# Designing a minibinder against a Bacillota spore coat protein

How can a small protein cover a surface that is both greasy and charged? The site on this Bacillota spore coat protein is mostly helical, with methionines and leucines lying among histidines, glutamates and lysines. A binder must bury the nonpolar side chains while compensating any polar groups it takes away from water.

Target sequence: MLTEQEIMNNALKEMLFHEESMAKKYAHLSQQIHDPKLKQMLKEMEQGARNHYNTLTQTMSKFSIV

Starting binder sequence: MKEIEEEMVIWMKQMQFAMKVVEEGVNTASKEDMRKAIRVALDMADELIPITRNVAEVSDSKLAKKNYKQYKKYKKILEKTLKDL

All structures and binding effects described here are computational predictions, not laboratory measurements. Each step is compared with the parent sequence, meaning the best design so far, and its mutations are carried forward only where stated.

## T28S and D33P

Q: Binder Thr28, in helix 1, grazes target Asp35. Binder Asp33, in helix 2, rests against target Ile33 and hydrogen-bonds to the His34 backbone. What happens with serine at 28 and proline at 33?

A: The pair is predicted to be damaging, and no reliable complex emerges. Proline cannot make the side-chain hydrogen bond, a plausible cause, though neither mutation is tested alone.

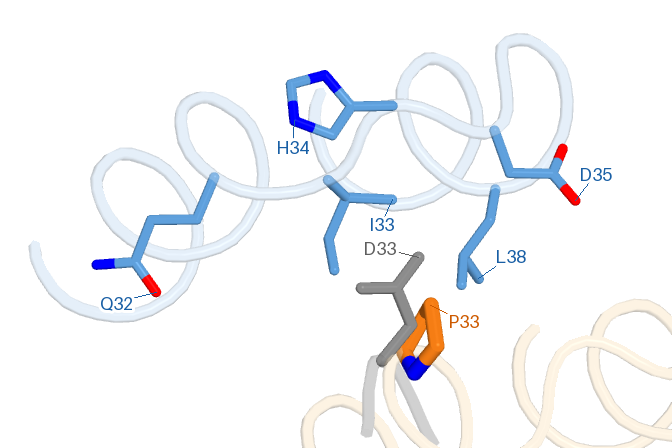
D33P, with the old side chain gray, the new one orange, and target residues including Ile33, His34 and Asp35 blue. Only one of the repeated predictions is pictured each time, with dashes for its possible hydrogen bonds; only those that persist from model to model count as bonds in the text.

## Q14R

Q: In binder helix 1, Gln14 hydrogen-bonds to target Glu19. How does arginine compare?

A: It is predicted to be tolerated, with no real change. Arginine forms a salt bridge with target Glu19, touches Tyr26 and Ala49, and bonds to the Gly48 backbone. The cost of confining a long, charged side chain may cancel these gains.

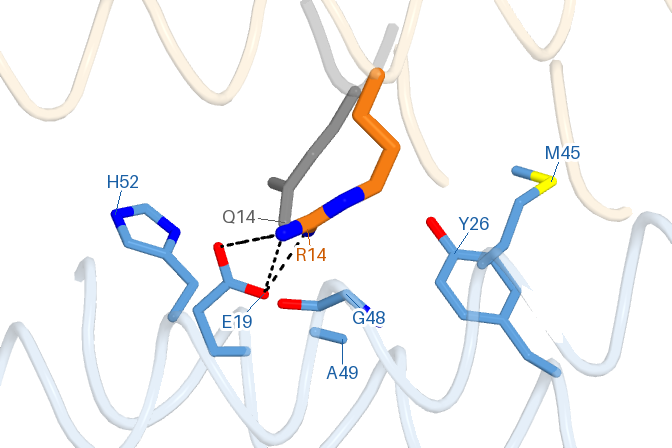
Q14R among target Glu19, Tyr26, Gly48 and Ala49.

## E7R and D33P

Q: Glu7, in binder helix 1, touches target Met15 and Leu56 and hydrogen-bonds to His52 and Thr59. What if it becomes arginine while binder Asp33, at the target's His34 loop, becomes proline?

A: This step is predicted to be damaging, leaving the binder's placement uncertain. Because proline also features in the earlier setback, the charge reversal cannot be singled out.

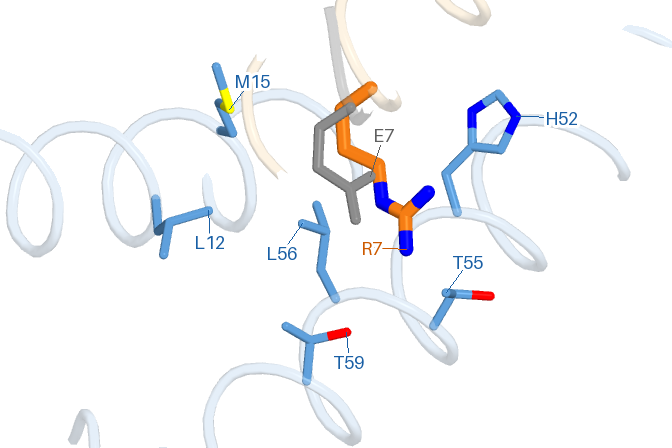
E7R near target Met15, His52, Leu56 and Thr59.

## V58N

Q: Binder Val58, in helix 2, lies against target Ile7. What does polar asparagine do here?

A: The mutation is predicted to be advantageous and joins the parent sequence. Asparagine still touches target Ile7, while far away binder Ala29 gains target Leu38 and binder Glu24 loses target Met41. These contacts do not clearly explain the benefit.

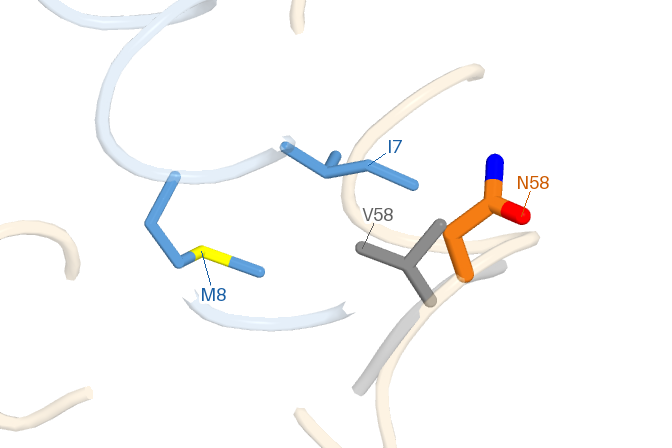
V58N beside target Ile7 and Met8.

## D33L

Q: Binder Asp33 now touches target Ile33 and His34 and hydrogen-bonds to the backbone of His34 and Asp35. How does similarly shaped, nonpolar leucine fare?

A: Leucine is predicted to be severely damaging, with no dependable binding arrangement. Its side chain cannot hydrogen-bond, suggesting that shape alone does not satisfy this loop.

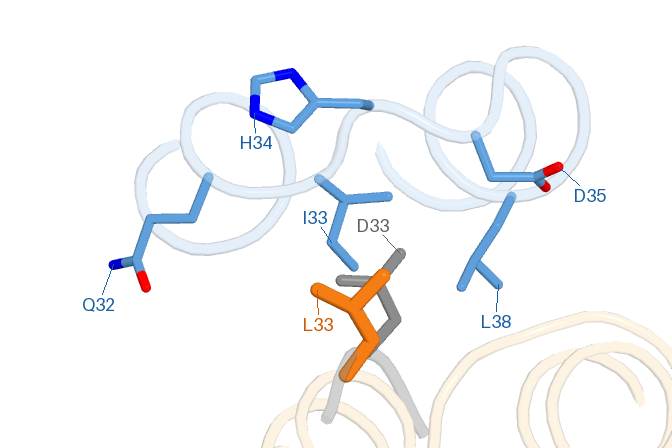
D33L at target Ile33, His34 and Asp35.

## F17R and D43N

Q: Binder Phe17, in helix 1, covers target Met41 and Met45, and binder Asp43, in helix 2, pairs with target Lys25. What follows from arginine and asparagine, respectively?

A: Together they are predicted to be tolerated, leaving the design about level. Arg17 keeps only target Met45, and Asn43 trades the salt bridge for a hydrogen bond to target Lys25. Each may partly fill its predecessor's role.

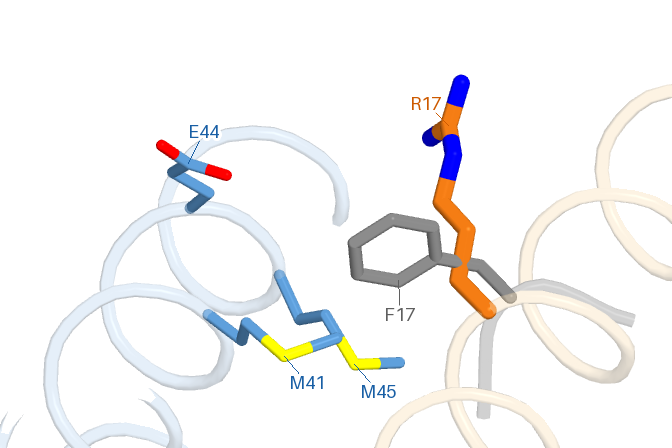
F17R facing target Met41, Glu44 and Met45.

## D33T

Q: Binder Asp33 bonds to the target backbone at His34 and Asp35. What if threonine offers a hydroxyl instead?

A: The predicted effect is very damaging, and the binder cannot be placed reliably. Polarity is apparently insufficient, perhaps because threonine lacks a carboxylate's charge and reach.

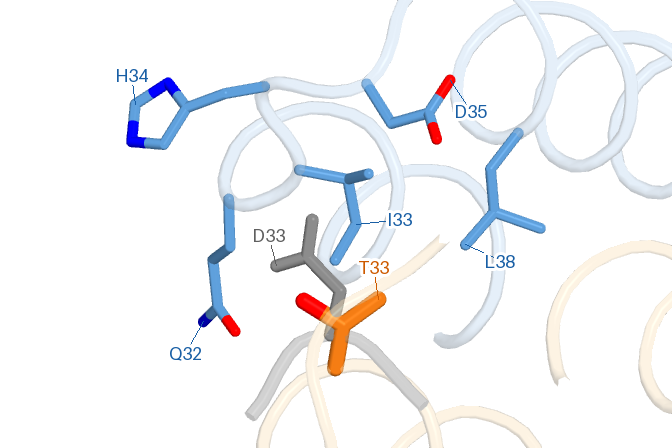
D33T next to target Ile33, His34 and Asp35.

## D33G and L48D

Q: In binder helix 2, Asp33 holds the target's His34 loop and Leu48 contacts target Met15 and His18. How do glycine at 33 and aspartate at 48 perform?

A: This combination is predicted to be severely damaging and yields no trustworthy complex. Glycine removes the loop-binding side chain, and aspartate puts charge beside a methionine. Either could be responsible.

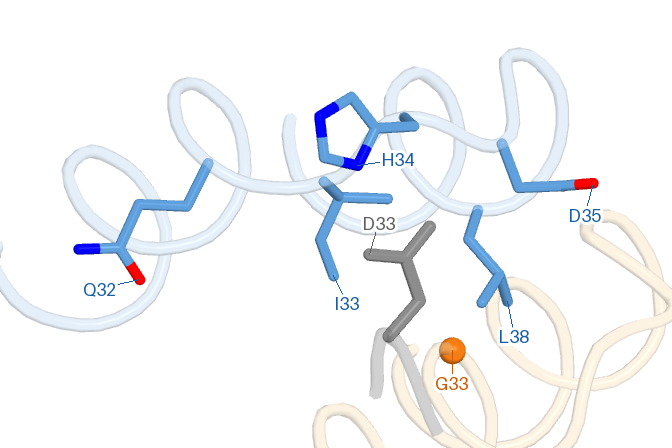
D33G laid onto the parent's pose, near target Ile33, His34 and Asp35.

## D33E

Q: What happens when binder Asp33, bonded to the backbone of target His34 and Asp35, lengthens into glutamate?

A: Predicted to be strongly advantageous, the mutation enters the parent sequence. Glutamate keeps those bonds and still touches target Ile33. Elsewhere, binder Phe17 gains target Glu44, and binder Glu7 bonds to target Thr59. The extra reach may let the carboxylate hold the loop while the helices settle more comfortably.

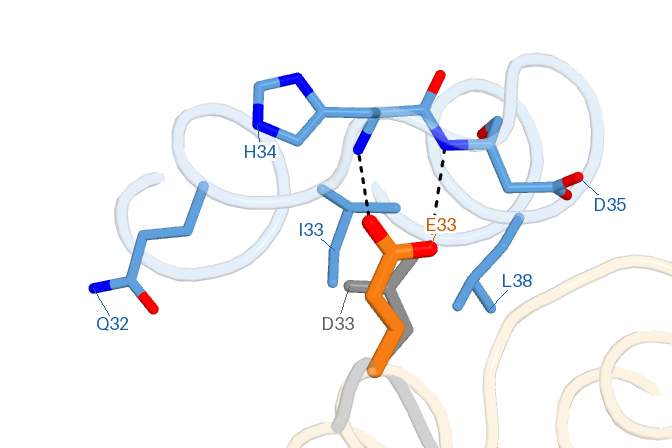
D33E alongside target Ile33, His34 and Asp35.

## E33Y

Q: Binder Glu33 touches target Ile33 and bonds to the adjacent backbone. How does aromatic tyrosine compare?

A: Tyrosine is predicted to be highly damaging, leaving no well-defined complex. A bulky ring with a neutral hydroxyl probably cannot reproduce the carboxylate's grip.

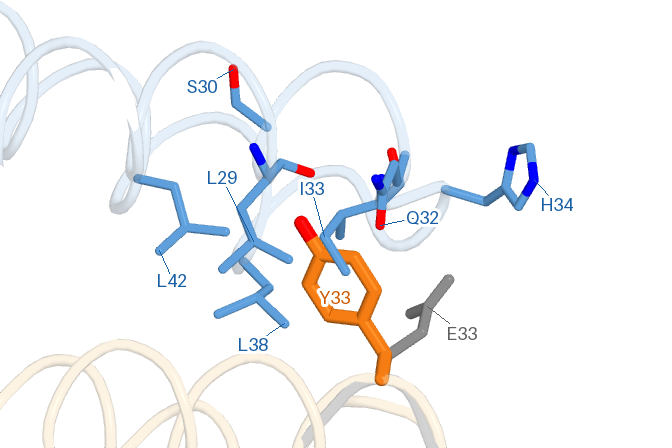
E33Y laid onto the parent's pose, near target Leu29, Ile33, His34 and Leu38.

## I4L and E7H

Q: In binder helix 1, Ile4 touches target Met8 and Leu12, while Glu7 touches target Leu12 and Leu56 and bonds to His52 and Thr59. What do leucine at 4 and histidine at 7 change?

A: The pair is predicted to be advantageous, and both are carried forward. Leu4 adds target Ala11 and Met15. His7 keeps the hydrogen bonds and extends its packing to target Met15, His52, Thr55 and Thr59. Fuller coverage probably helps, but the credit cannot be divided.

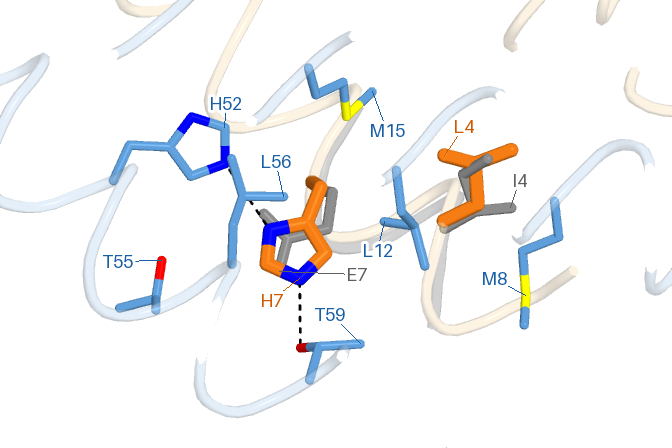
I4L and E7H against target Met8, Leu12, Met15, His52 and Thr59.

## H7Q and V21I

Q: Binder His7 nestles among target Leu12, Met15, His52, Thr55, Leu56 and Thr59. Farther along helix 1, Val21 touches target Met41. What if they become glutamine and isoleucine?

A: A severely damaging effect is predicted. Gln7 preserves the bonds to target His52 and Thr59 but otherwise leans only on Leu56, while binder Ile21 adds target Met45. Lost ring packing is a likely cause, although isoleucine may contribute.

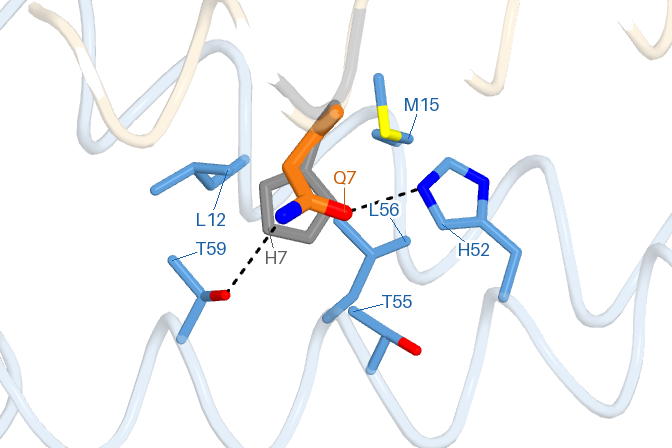
H7Q among target Leu12, His52, Leu56 and Thr59.

## V40F and L48V

Q: Along binder helix 2, Val40 meets target Tyr26 and Leu29, and Leu48 meets target His18. What comes of enlarging the first to phenylalanine and shrinking the second to valine?

A: The exchange is predicted to be damaging. Phe40 adds target Lys25, but Val48 scarcely reaches target His18. Crowding at one position or a gap at the other could explain it.

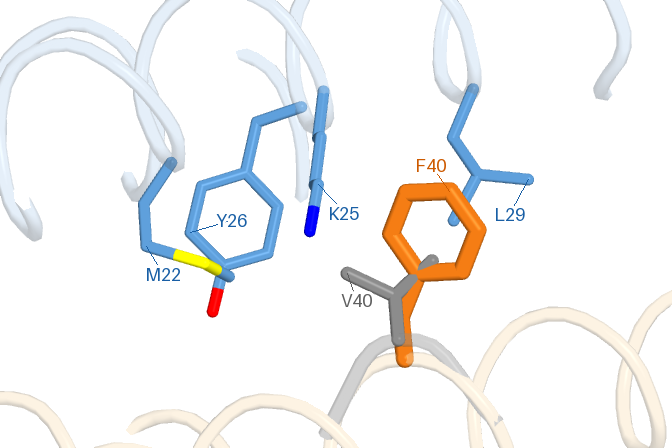
V40F near target Lys25, Tyr26 and Leu29.

## E24R and K36F

Q: Binder Glu24, in helix 1, forms a salt bridge with target Lys37 and touches Met41. Binder Lys36, in helix 2, touches target Leu29. How do arginine at 24 and phenylalanine at 36 fare?

A: Jointly they are predicted to be damaging. Arg24 pairs with target Asp35 but sits near positive Lys37, while binder Phe36 adds target His28 and Gln32. Repulsion may outweigh the gains, though this step cannot isolate it.

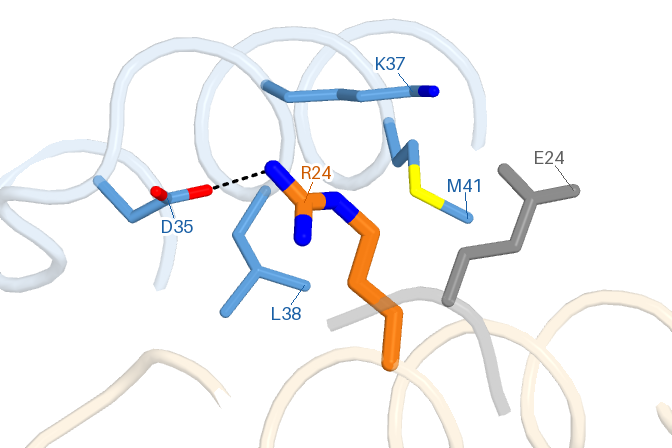
E24R beside target Asp35, Lys37, Leu38 and Met41.

## Q14R in the current parent sequence

Q: Binder Gln14 now hydrogen-bonds to target Glu19, His52 and the Gly48 backbone. What does arginine do in this setting?

A: Again it is predicted to be tolerated, without clear benefit. It forms a salt bridge with target Glu19, bonds to the Met45 backbone and touches Gly48, Ala49 and His52, apparently swapping one polar network for a comparable one.

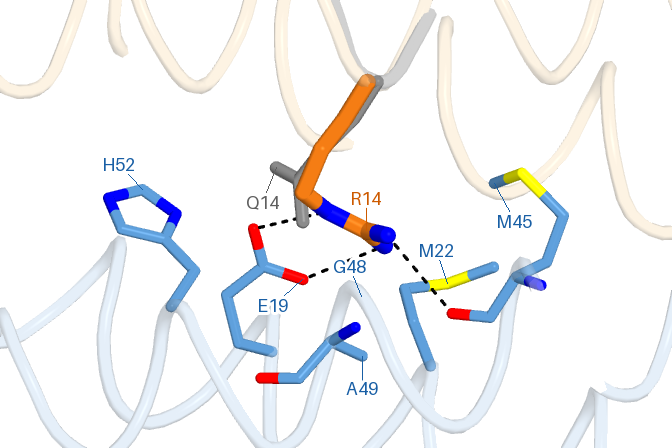
Q14R with target Glu19, Met45, Gly48 and His52.

## M1Y

Q: Met1, at the binder's nonhelical tip, touches target Glu4. What is the effect of tyrosine?

A: The mutation is predicted to be highly damaging. Tyrosine still touches target Glu4, so local contacts offer no explanation. Farther off, binder Gln14 loses its bond to target His52, and binder Ala18 and Met44 lose target Met45, hinting at a wider shift.

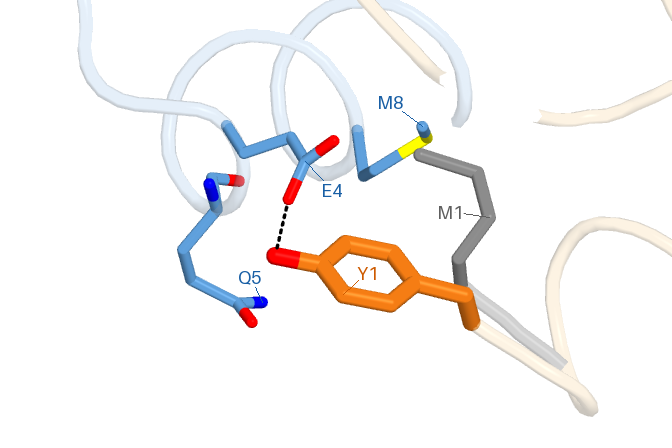
M1Y near target Glu4, Gln5 and Met8.

## F17I

Q: Binder Phe17 spans target Met41, Glu44 and Met45. How does branched isoleucine compare?

A: Isoleucine is predicted to be damaging. It retains only target Met45, which loses contact with binder Ala18 and Met44. Arginine also kept only that methionine yet was tolerated alongside D43N, so short reach or branching may matter more than the missing ring.

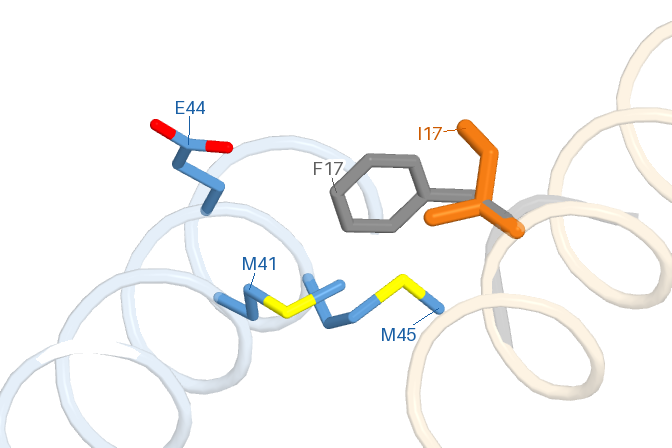
F17I opposite target Met41, Glu44 and Met45.

## W11S and E47D

Q: Binder Trp11, in helix 1, touches target Met15, His18 and His52 and bonds to Glu19. Binder Glu47, in helix 2, bonds to target His18 and pairs with Lys25. What if they shorten to serine and aspartate?

A: The step is predicted to be advantageous, and both mutations are kept. Ser11 only brushes the target, and Asp47 holds target His18 but loses the salt bridge. Binder Met44 gains target Tyr26, and binder Ile51 gains target Met15. Removing bulk may let helix 2 sit closer, though neither mutation is isolated.

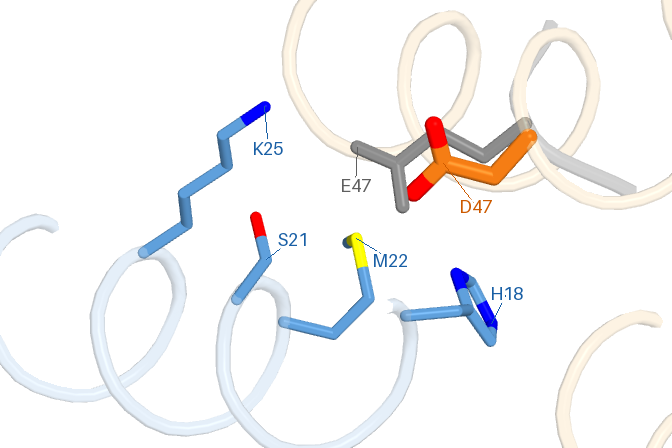
E47D beside target His18 and Lys25.

## The resulting design

The best design carries I4L, E7H, W11S, D33E, E47D and V58N, and is predicted to be far better than the start.

Final binder sequence: MKELEEHMVISMKQMQFAMKVVEEGVNTASKEEMRKAIRVALDMADDLIPITRNVAENSDSKLAKKNYKQYKKYKKILEKTLKDL

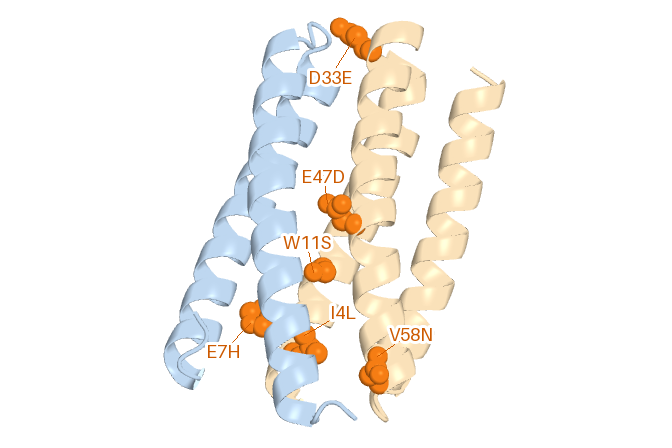
The final complex, with the target pale blue, the binder pale orange and side chains that differ from the start as orange spheres.

## What this target wants from a binder

The predictions most clearly favor a carboxylate at binder position 33, facing the target backbone around His34. Glutamate does best, followed by aspartate, whereas leucine, threonine and tyrosine are each severely damaging.

On helix 1, they favor Leu4 together with His7, combining nonpolar coverage around target Leu12 with hydrogen bonds to target His52 and Thr59. Position 14 accepts glutamine or arginine, phenylalanine outperforms isoleucine at 17, and acidic Glu24 complements target Lys37.

On helix 2, the favored design lays nonpolar Val40, Met44, Leu48 and Ile51 along the target helix bearing His18 and Tyr26, with Asp43 and Asp47 meeting target Lys25 and His18. Asparagine is preferred to valine at 58, and small Ser11 with Asp47 is preferred to the larger original pair.

The predictions argue against tyrosine at binder position 1 and, less certainly because the mutations come in pairs, against proline or glycine at 33, glutamine at 7, positive charge at 24, and a smaller or charged residue at 48. Overall, they favor side chains of suitable reach and charge over those that simply touch more of the target.